Q: One isoleucine on a strand of the target meets this antibody in two ways, through its backbone and through its side chain. The target is a KARI N-terminal Rossmann domain-containing protein from Effusibacillus, and the binder is an Fv.

Target sequence: MGDFAELKGKTVALLGYDNIAIEQAKKLRELGIKVIIGVREGWNEEAAKQDGFQVFNLHEAVAQADIIQVW

Starting Fv: VH: QVHLEESGGGLVKPGGSLRLSCVASGFEFSKKAMSWIRQAPGKGLEWLSYISRKGNKVSNADSMKGRFTISRDNARSSLYLQVHSLRVEDTAVYYCARVVRGFGSGNIFFLHWGQGTLVTVSS VL: QSALTQPPSASGTPGQRVTISCSGSSSNIGSNAVHWYQQLPGTAPKLLIYSNSLRNSGVPDRFSGSRSGTSASLAISGLRSEDEADYYCAAYDVGTNENVFGTGTKVTVL

Backbone model:
Amino acid sequence: MGDFAELKGKTVALLGYDNIAIEQAKKLRELGIKVIIGVREGWNEEAAKQDGFQVFNLHEAVAQADIIQVW
Amino acid sequence: QVHLEESGGGLVKPGGSLRLSCVASGFEFSKKAMSWIRQAPGKGLEWLSYISRKGNKVSNADSMKGRFTISRDNARSSLYLQVHSLRVEDTAVYYCARVVRGFGSGNIFFLHWGQGTLVTVSS
Amino acid sequence: QSALTQPPSASGTPGQRVTISCSGSSSNIGSNAVHWYQQLPGTAPKLLIYSNSLRNSGVPDRFSGSRSGTSASLAISGLRSEDEADYYCAAYDVGTNENVFGTGTKVTVL
Repeated sequence: MGDFAELKGKTVALLGYDNIAIEQAKKLRELGIKVIIGVREGWNEEAAKQDGFQVFNLHEAVAQADIIQVW
Repeated sequence: QVHLEESGGGLVKPGGSLRLSCVASGFEFSKKAMSWIRQAPGKGLEWLSYISRKGNKVSNADSMKGRFTISRDNARSSLYLQVHSLRVEDTAVYYCARVVRGFGSGNIFFLHWGQGTLVTVSS
Repeated sequence: QSALTQPPSASGTPGQRVTISCSGSSSNIGSNAVHWYQQLPGTAPKLLIYSNSLRNSGVPDRFSGSRSGTSASLAISGLRSEDEADYYCAAYDVGTNENVFGTGTKVTVL
């Protein structure tokens, strides 16, 4: 069971942005949770940016995160 | 740049008490969970305690029960460990560390570490 | 406090590959991600690998991690003198509700 009350006010970093990660990112945003995306250097970040997410490299995303989820 | 500075260690006799402090800078301390970890001389690392960003959730190793109390003061960007009834086996370097949670309850890793403060318990 | 089991030492010459095992149980490594810490002589530990295989900032890609079953492994390829340090694995144990470290491995570069 996801406890969305525990996520309120926290930053969730999704590390990777594939089809499953996209759906998770959008669901969390709809629930009002701050979501950032972490990608490797050279990765195509345009899809996440076009979906309206802030995108960082992996270590920057981890440094900002309260919770990480690896995809 | 992230910095964690521990203090309050020193030489103390068995049965004594100490209050360890950790002052943080270079990140939003009030938004991050924190932990204490210790290392006895020549030995490995031992996790002691976790405290949530607001201080309302605490998790402790069983070895700490009844003698160690973790707390924080977000206005001063400070983390504390109150240690009571000290024993020789509590001799260790005590580290504070900034926590990041991975997926899953209780699953954490320590992204940033201080340089440690030495507690020596000797009669 | 329980600990994850690591060999006490490992060694190699410059350029060689060294692996460090980390053995646990179904309640820790079998259920949760493994993280690795490097402690250079006389210094505080620092995060090396998190979530089984992801390298922390500044960690060269000759360091790699993996997890399988109830065990994890850290590999150092292209061994260099600056890799001489103690290495600790860590994982959460759902049985004790504690975060546990491995026993530590001293890597020596010959």

How do they fit together?

A: Every structure and effect described here comes from a computed prediction, not a measurement. HC and LC mark the binder's heavy and light chains, each numbered sequentially, and unprefixed residues are the target's.

That isoleucine is I68. In CDR-H3, HC R101 and HC F103 hydrogen-bond to it backbone to backbone, while HC F109 and LC Y50 rest against both I68 and the helix residue V62. Nearby, HC R98 bonds to the backbone of A63 and A65, and HC K32 forms a salt bridge with D66. This design is the first reference, and any variant that beats the reference replaces it.

Q: What does the first step, HC K31L + HC L111D, do?

A: It ranks lower than the reference. HC K31 only grazes D66, but HC L111 sits against V62, so a charge beside that nonpolar side chain is a plausible cost. The variant has no reliable pose to confirm this.

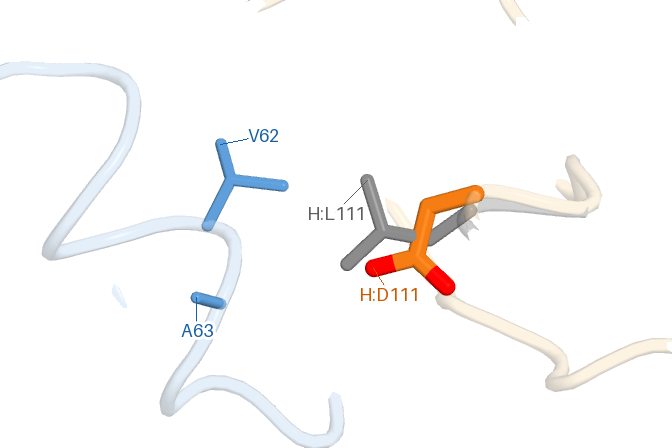
HC L111D laid onto the reference pose, with the old side chain gray, the new one orange, and target V62 and A63 blue. Here and below, any dashes link polar atoms that lie close in one sampled model; the text counts only contacts that most of the models share.

Q: And HC R53Q + HC R101Q?

A: Predicted affinity is about unchanged. HC Q53 loses the arginine's hydrogen bond to the G9 backbone. HC Q101 gives up a salt bridge with E6 and contact with I67, but keeps the backbone bonds to D66 and I68. It also removes a positive charge near K10, which may offset the losses.

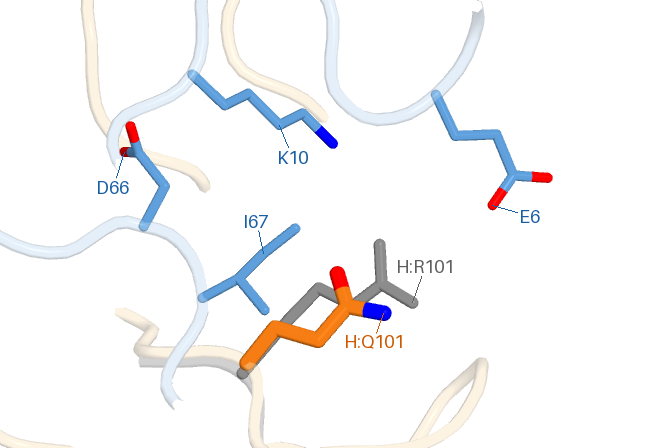
HC R101Q with target E6, K10, D66 and I67.

Q: What about HC R53Q alone?

A: It ranks about level, so the reference stays. This CDR-H2 position loses its bond to G9 and now only brushes K10, suggesting that those contacts add little here.

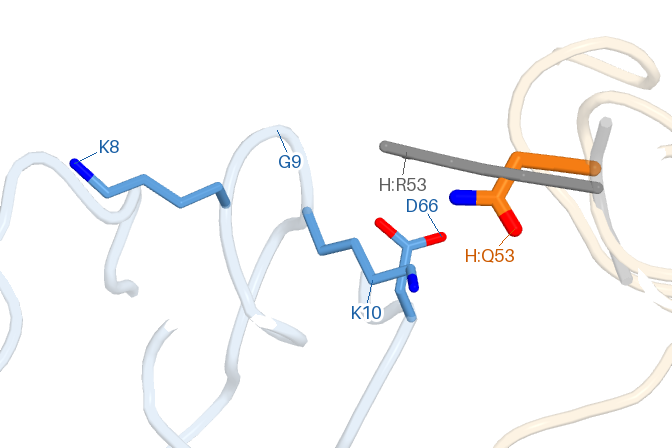
HC R53Q beside target K8, G9, K10 and D66.

Q: How does HC R98K + LC S57I fare?

A: It comes out roughly even and is not kept. Lysine retains the charge but loses arginine's bonds to the A63 and A65 backbone. Meanwhile, HC K32 picks up a bond to A65, and LC I57 stays against H59 while adding a backbone hydrogen bond to it. Losses and gains may cancel.

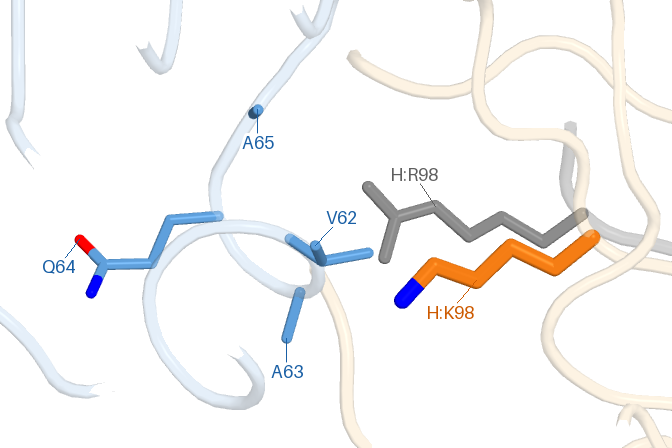
HC R98K with target V62, A63, Q64 and A65.

Q: What happens with HC G102D?

A: It is predicted to stabilize the complex and enters the reference. The glycine barely reaches I68, and the aspartate only skims I67 and I68, while HC R53 gains contact with G9. These contacts explain little. Replacing a flexible glycine may steady the stretch of CDR-H3 that pairs with the target strand.

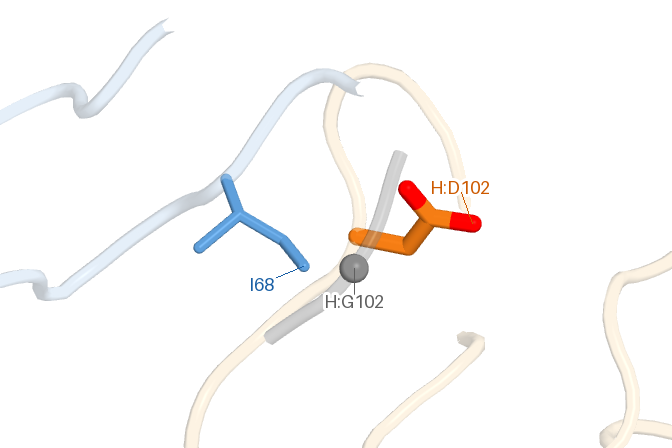
HC G102D next to target I68.

Q: From there, what does HC R98W + HC F103I give?

A: A predicted loss. Tryptophan leans on A63 without arginine's backbone bonds, and D66 trades its salt bridge with HC K32 for one with HC R53. HC I103 keeps the backbone bond to I68 and the contacts with I67 and Q69, but meets M1 instead of L7. This step cannot divide the blame.

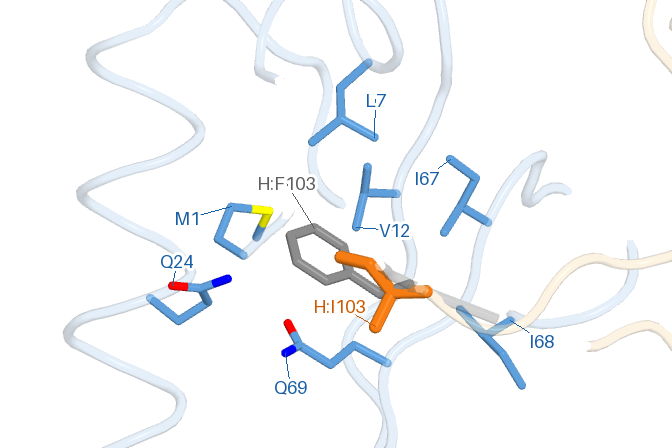
HC F103I among target M1, L7, I67, I68 and Q69.

Q: And HC F109M + HC L111V?

A: The pair comes out behind in the prediction. In the reference, HC F109 covers V62 and I68, and HC L111 also meets V62. Both replacements are nonpolar, so shape and size may matter here too, though the variant's placement is too uncertain to tell.

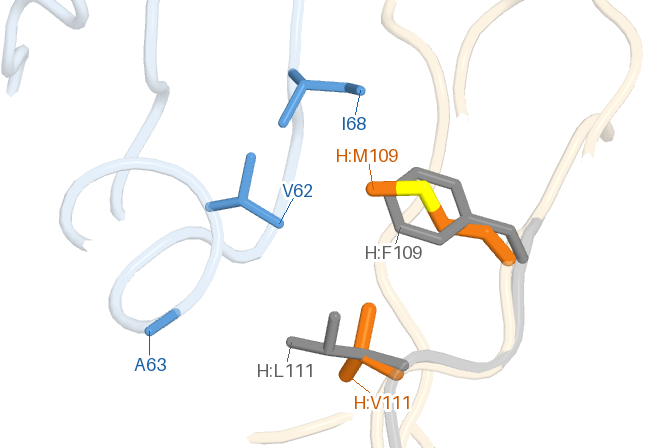
HC F109M + HC L111V with target V62, A63 and I68.

Q: What does HC F103L do on its own?

A: It makes no clear difference to the ranking, and phenylalanine stays. Leucine makes the same contacts with L7, I67 and Q69 and the same backbone bond to I68, so an aromatic ring appears unnecessary here.

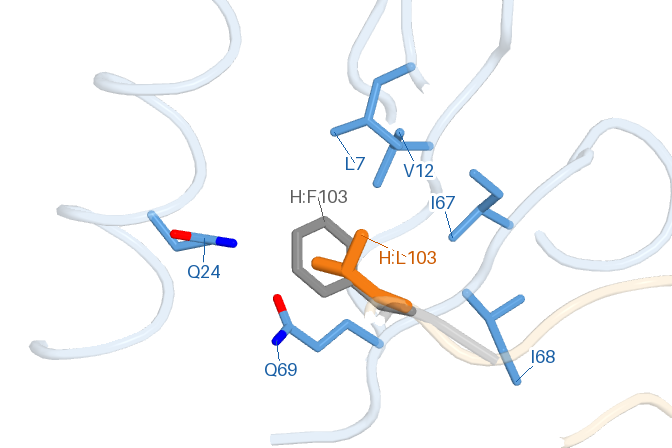
HC F103L among target L7, I67, I68 and Q69.

Q: How about HC R53Q + LC R55Q?

A: Predicted affinity is higher, and both edits join HC G102D in the reference. HC Q53 stays against K10 but drops the bonds to the K8 and G9 backbone. LC position 55 scarcely meets H59 before or after. HC R53Q alone is neutral in the starting design, which points toward LC R55Q or the combination. Shedding positive charge might help, but the contacts offer no clear reason.

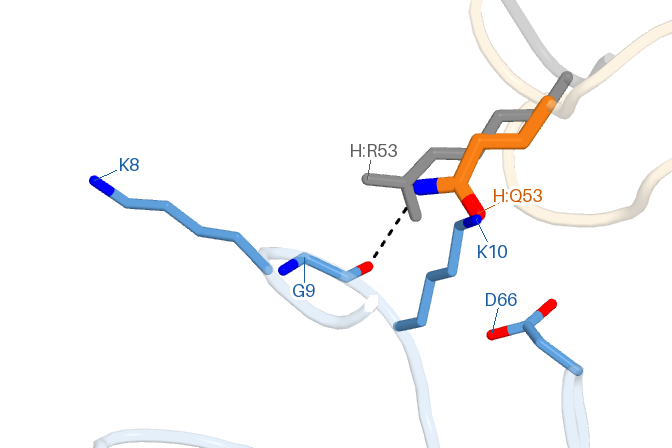
HC R53Q with target K8, G9, K10 and D66.

Q: What comes of HC K31R + HC R98V?

A: It is predicted to destabilize the complex. HC R31 goes well beyond the lysine's faint contact, bonding to T11 and the G9 backbone and forming a salt bridge with D66. However, HC K32 loses its own bridge to D66, and the short HC V98 has no lasting contact with the target. The new bonds apparently fail to repay those lost around the end of the helix.

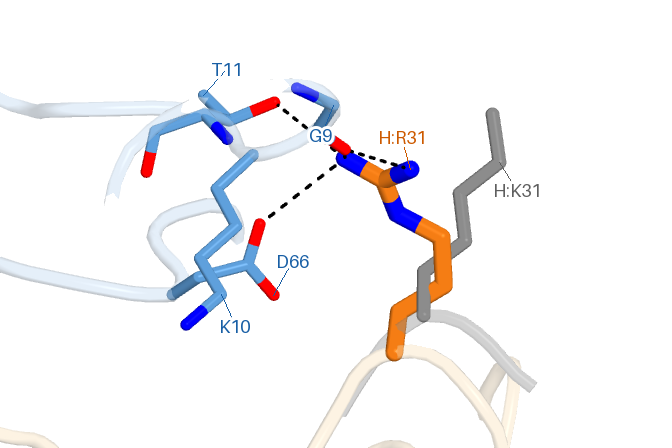
HC K31R near target G9, K10, T11 and D66.

Q: And HC K57Y + LC S51L?

A: It ranks far lower. In the reference, HC K57 just reaches E6, and LC S51 lies at the fringe of I68 and V70. Bulkier side chains might crowd the interface, but with no dependable pose for the variant, the cause stays open.

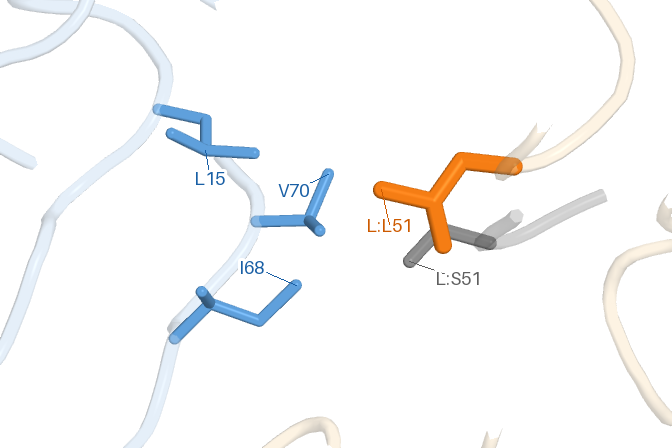
LC S51L with target L15, I68 and V70.

Q: What is the effect of HC L111T + LC Y50F?

A: A large predicted loss, with no trustworthy pose. Both original residues lie against V62, and the framework residue LC Y50 also meets I68. Threonine is shorter and more polar than leucine, and phenylalanine lacks tyrosine's hydroxyl. Variants carrying aspartate, valine or threonine at HC 111 all fall behind, which suggests that leucine suits V62, although each carries a second edit.

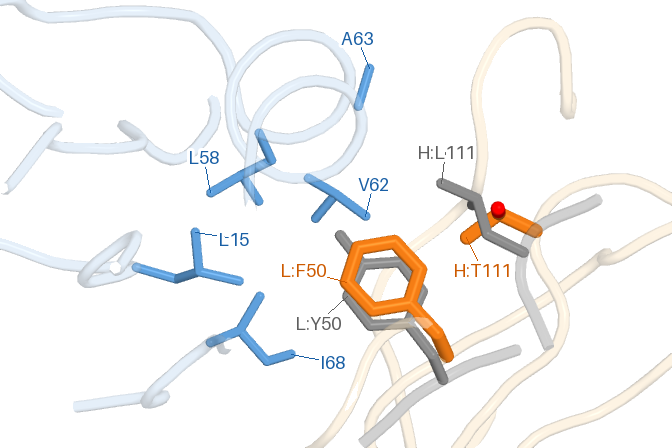
HC L111T + LC Y50F with target L58, V62, A63 and I68.

Q: What about HC R98W by itself?

A: Predicted affinity is lower. The ring rests on A63 in place of the hydrogen bonds to A63 and A65, and HC K32 again loses its salt bridge with D66. New bonds elsewhere, including HC Q53 to D66, do not appear to compensate. Backbone carbonyls at a helix end generally welcome a positive hydrogen-bond donor, which may be why arginine fits.

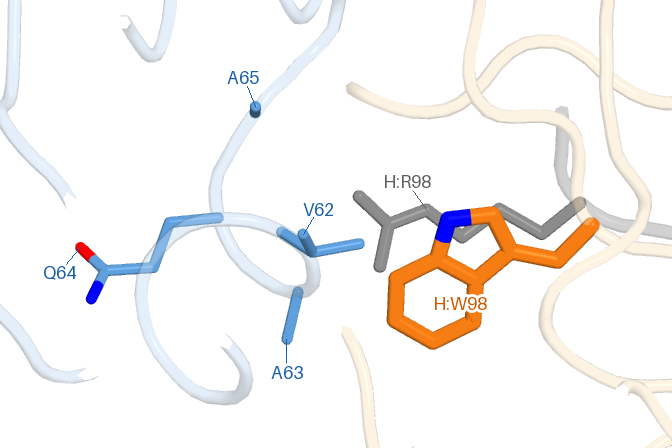
HC R98W beside target V62, A63, Q64 and A65.

Q: How does HC D102L + HC G106N do?

A: It comes out ahead in the prediction, and both edits pass into the reference. HC L102 settles against I68, which the aspartate only skims, while HC position 106 has no consistent target contact either way. Nonpolar packing on I68 is the likelier explanation, but an effect of asparagine on the loop's shape cannot be excluded.

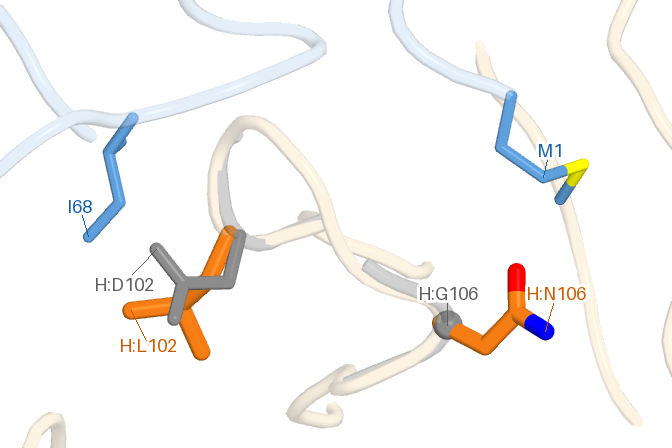
HC D102L + HC G106N with target M1 and I68.

Q: And HC L102H + LC S51D?

A: This step is predicted to destabilize the complex greatly. Histidine still lies against I68, and LC D51 only grazes I68 and V70. HC R101 loses contact with I67, while HC F103 gains one with F4. Such modest shifts hardly explain so large a drop. A polar ring and a charge may be costly beside this nonpolar patch.

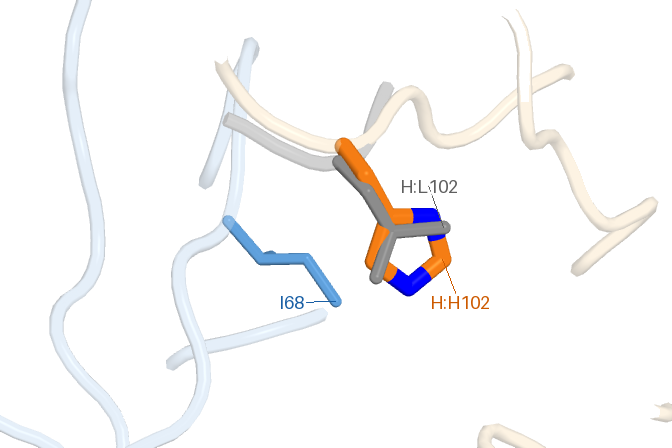
HC L102H next to target I68.

Q: What does HC V100A + LC N56R give?

A: It falls far behind in the prediction. HC V100 sits against I68 in the reference, whereas LC N56 hardly reaches H59. Alanine could leave a gap over I68, and arginine adds bulk and charge to CDR-L2, but the variant cannot be placed reliably enough to check either idea.

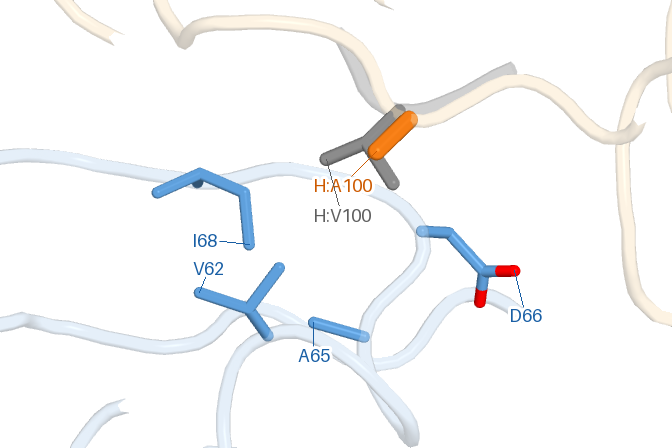
HC V100A with target V62, A65, D66 and I68.

Q: What happens with HC K32D + HC R101L?

A: Predicted affinity is much lower, and no convincing pose emerges. The edits remove the positive partners of D66 and E6, and HC D32 would put one acid near another. Since glutamine at HC 101 is tolerated in an earlier pair, the charge reversal is the stronger suspect, though it is not isolated.

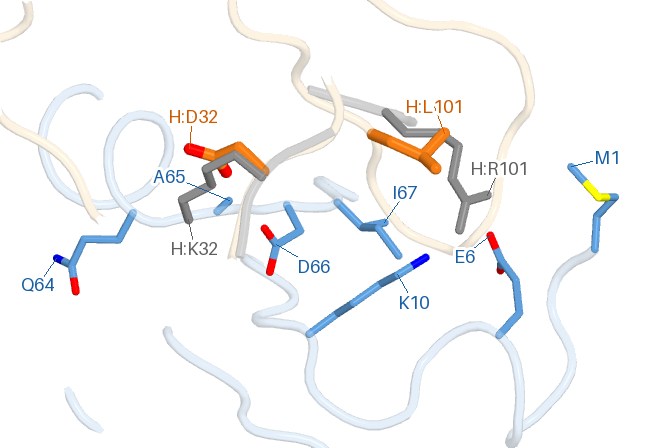
HC K32D + HC R101L laid onto the reference pose, with target E6, K10, Q64, D66 and I67.

Q: And HC R98Y?

A: It ranks lower. Tyrosine only brushes A63 and makes neither of arginine's backbone bonds, although HC K32 gains one to A65. Variants with tryptophan, valine or tyrosine here all lose ground, while the one with lysine holds level, consistent with a preference for positive charge.

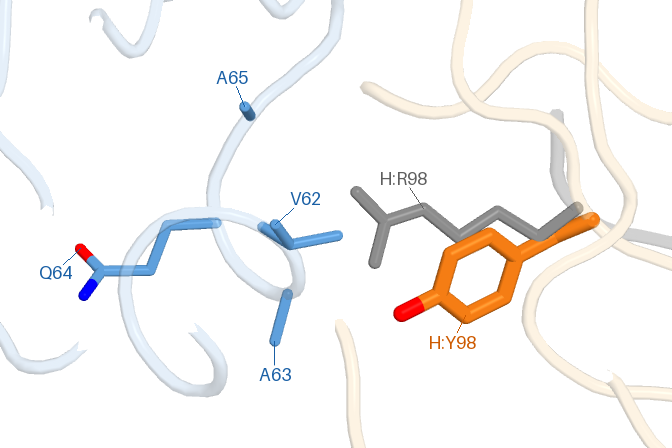
HC R98Y beside target V62, A63, Q64 and A65.

Q: Which design is best overall?

A: The one carrying HC R53Q + HC G102L + HC G106N + LC R55Q. It ranks far higher than the start, and its interface is predicted with moderate confidence.

Its sequence: VH: QVHLEESGGGLVKPGGSLRLSCVASGFEFSKKAMSWIRQAPGKGLEWLSYISQKGNKVSNADSMKGRFTISRDNARSSLYLQVHSLRVEDTAVYYCARVVRLFGSNNIFFLHWGQGTLVTVSS VL: QSALTQPPSASGTPGQRVTISCSGSSSNIGSNAVHWYQQLPGTAPKLLIYSNSLQNSGVPDRFSGSRSGTSASLAISGLRSEDEADYYCAAYDVGTNENVFGTGTKVTVL

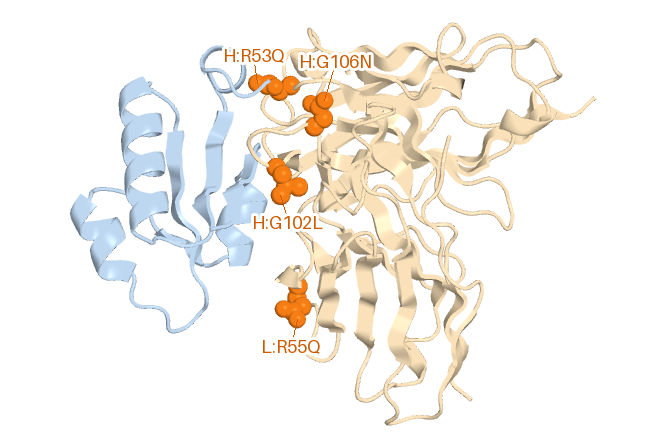
The whole final complex, with the target pale blue, the binder pale orange and the side chains that differ from the start as orange spheres.

Q: So what does this target want from a binder?

A: The predictions favor a CDR-H3 that pairs its backbone with D66 and I68 through HC positions 101 and 103. Their side chains have some freedom, with glutamine tolerated at the first and leucine at the second. Around I68 and V62, the favored surface is largely nonpolar: HC V100, HC L102, HC F109, HC L111 and LC Y50, though the evidence for these comes from paired edits.

At the helix end, the predictions favor positive side chains, with HC R98 bonding to the A63 and A65 backbone and HC K32 pairing with D66. At HC 53 and LC 55, neutral glutamine serves well.

They argue most directly against an aromatic residue at HC 98. Less certainly, they disfavor an acid at HC 32, smaller or more polar residues over V62 and I68, and a bulky or charged replacement for LC S51.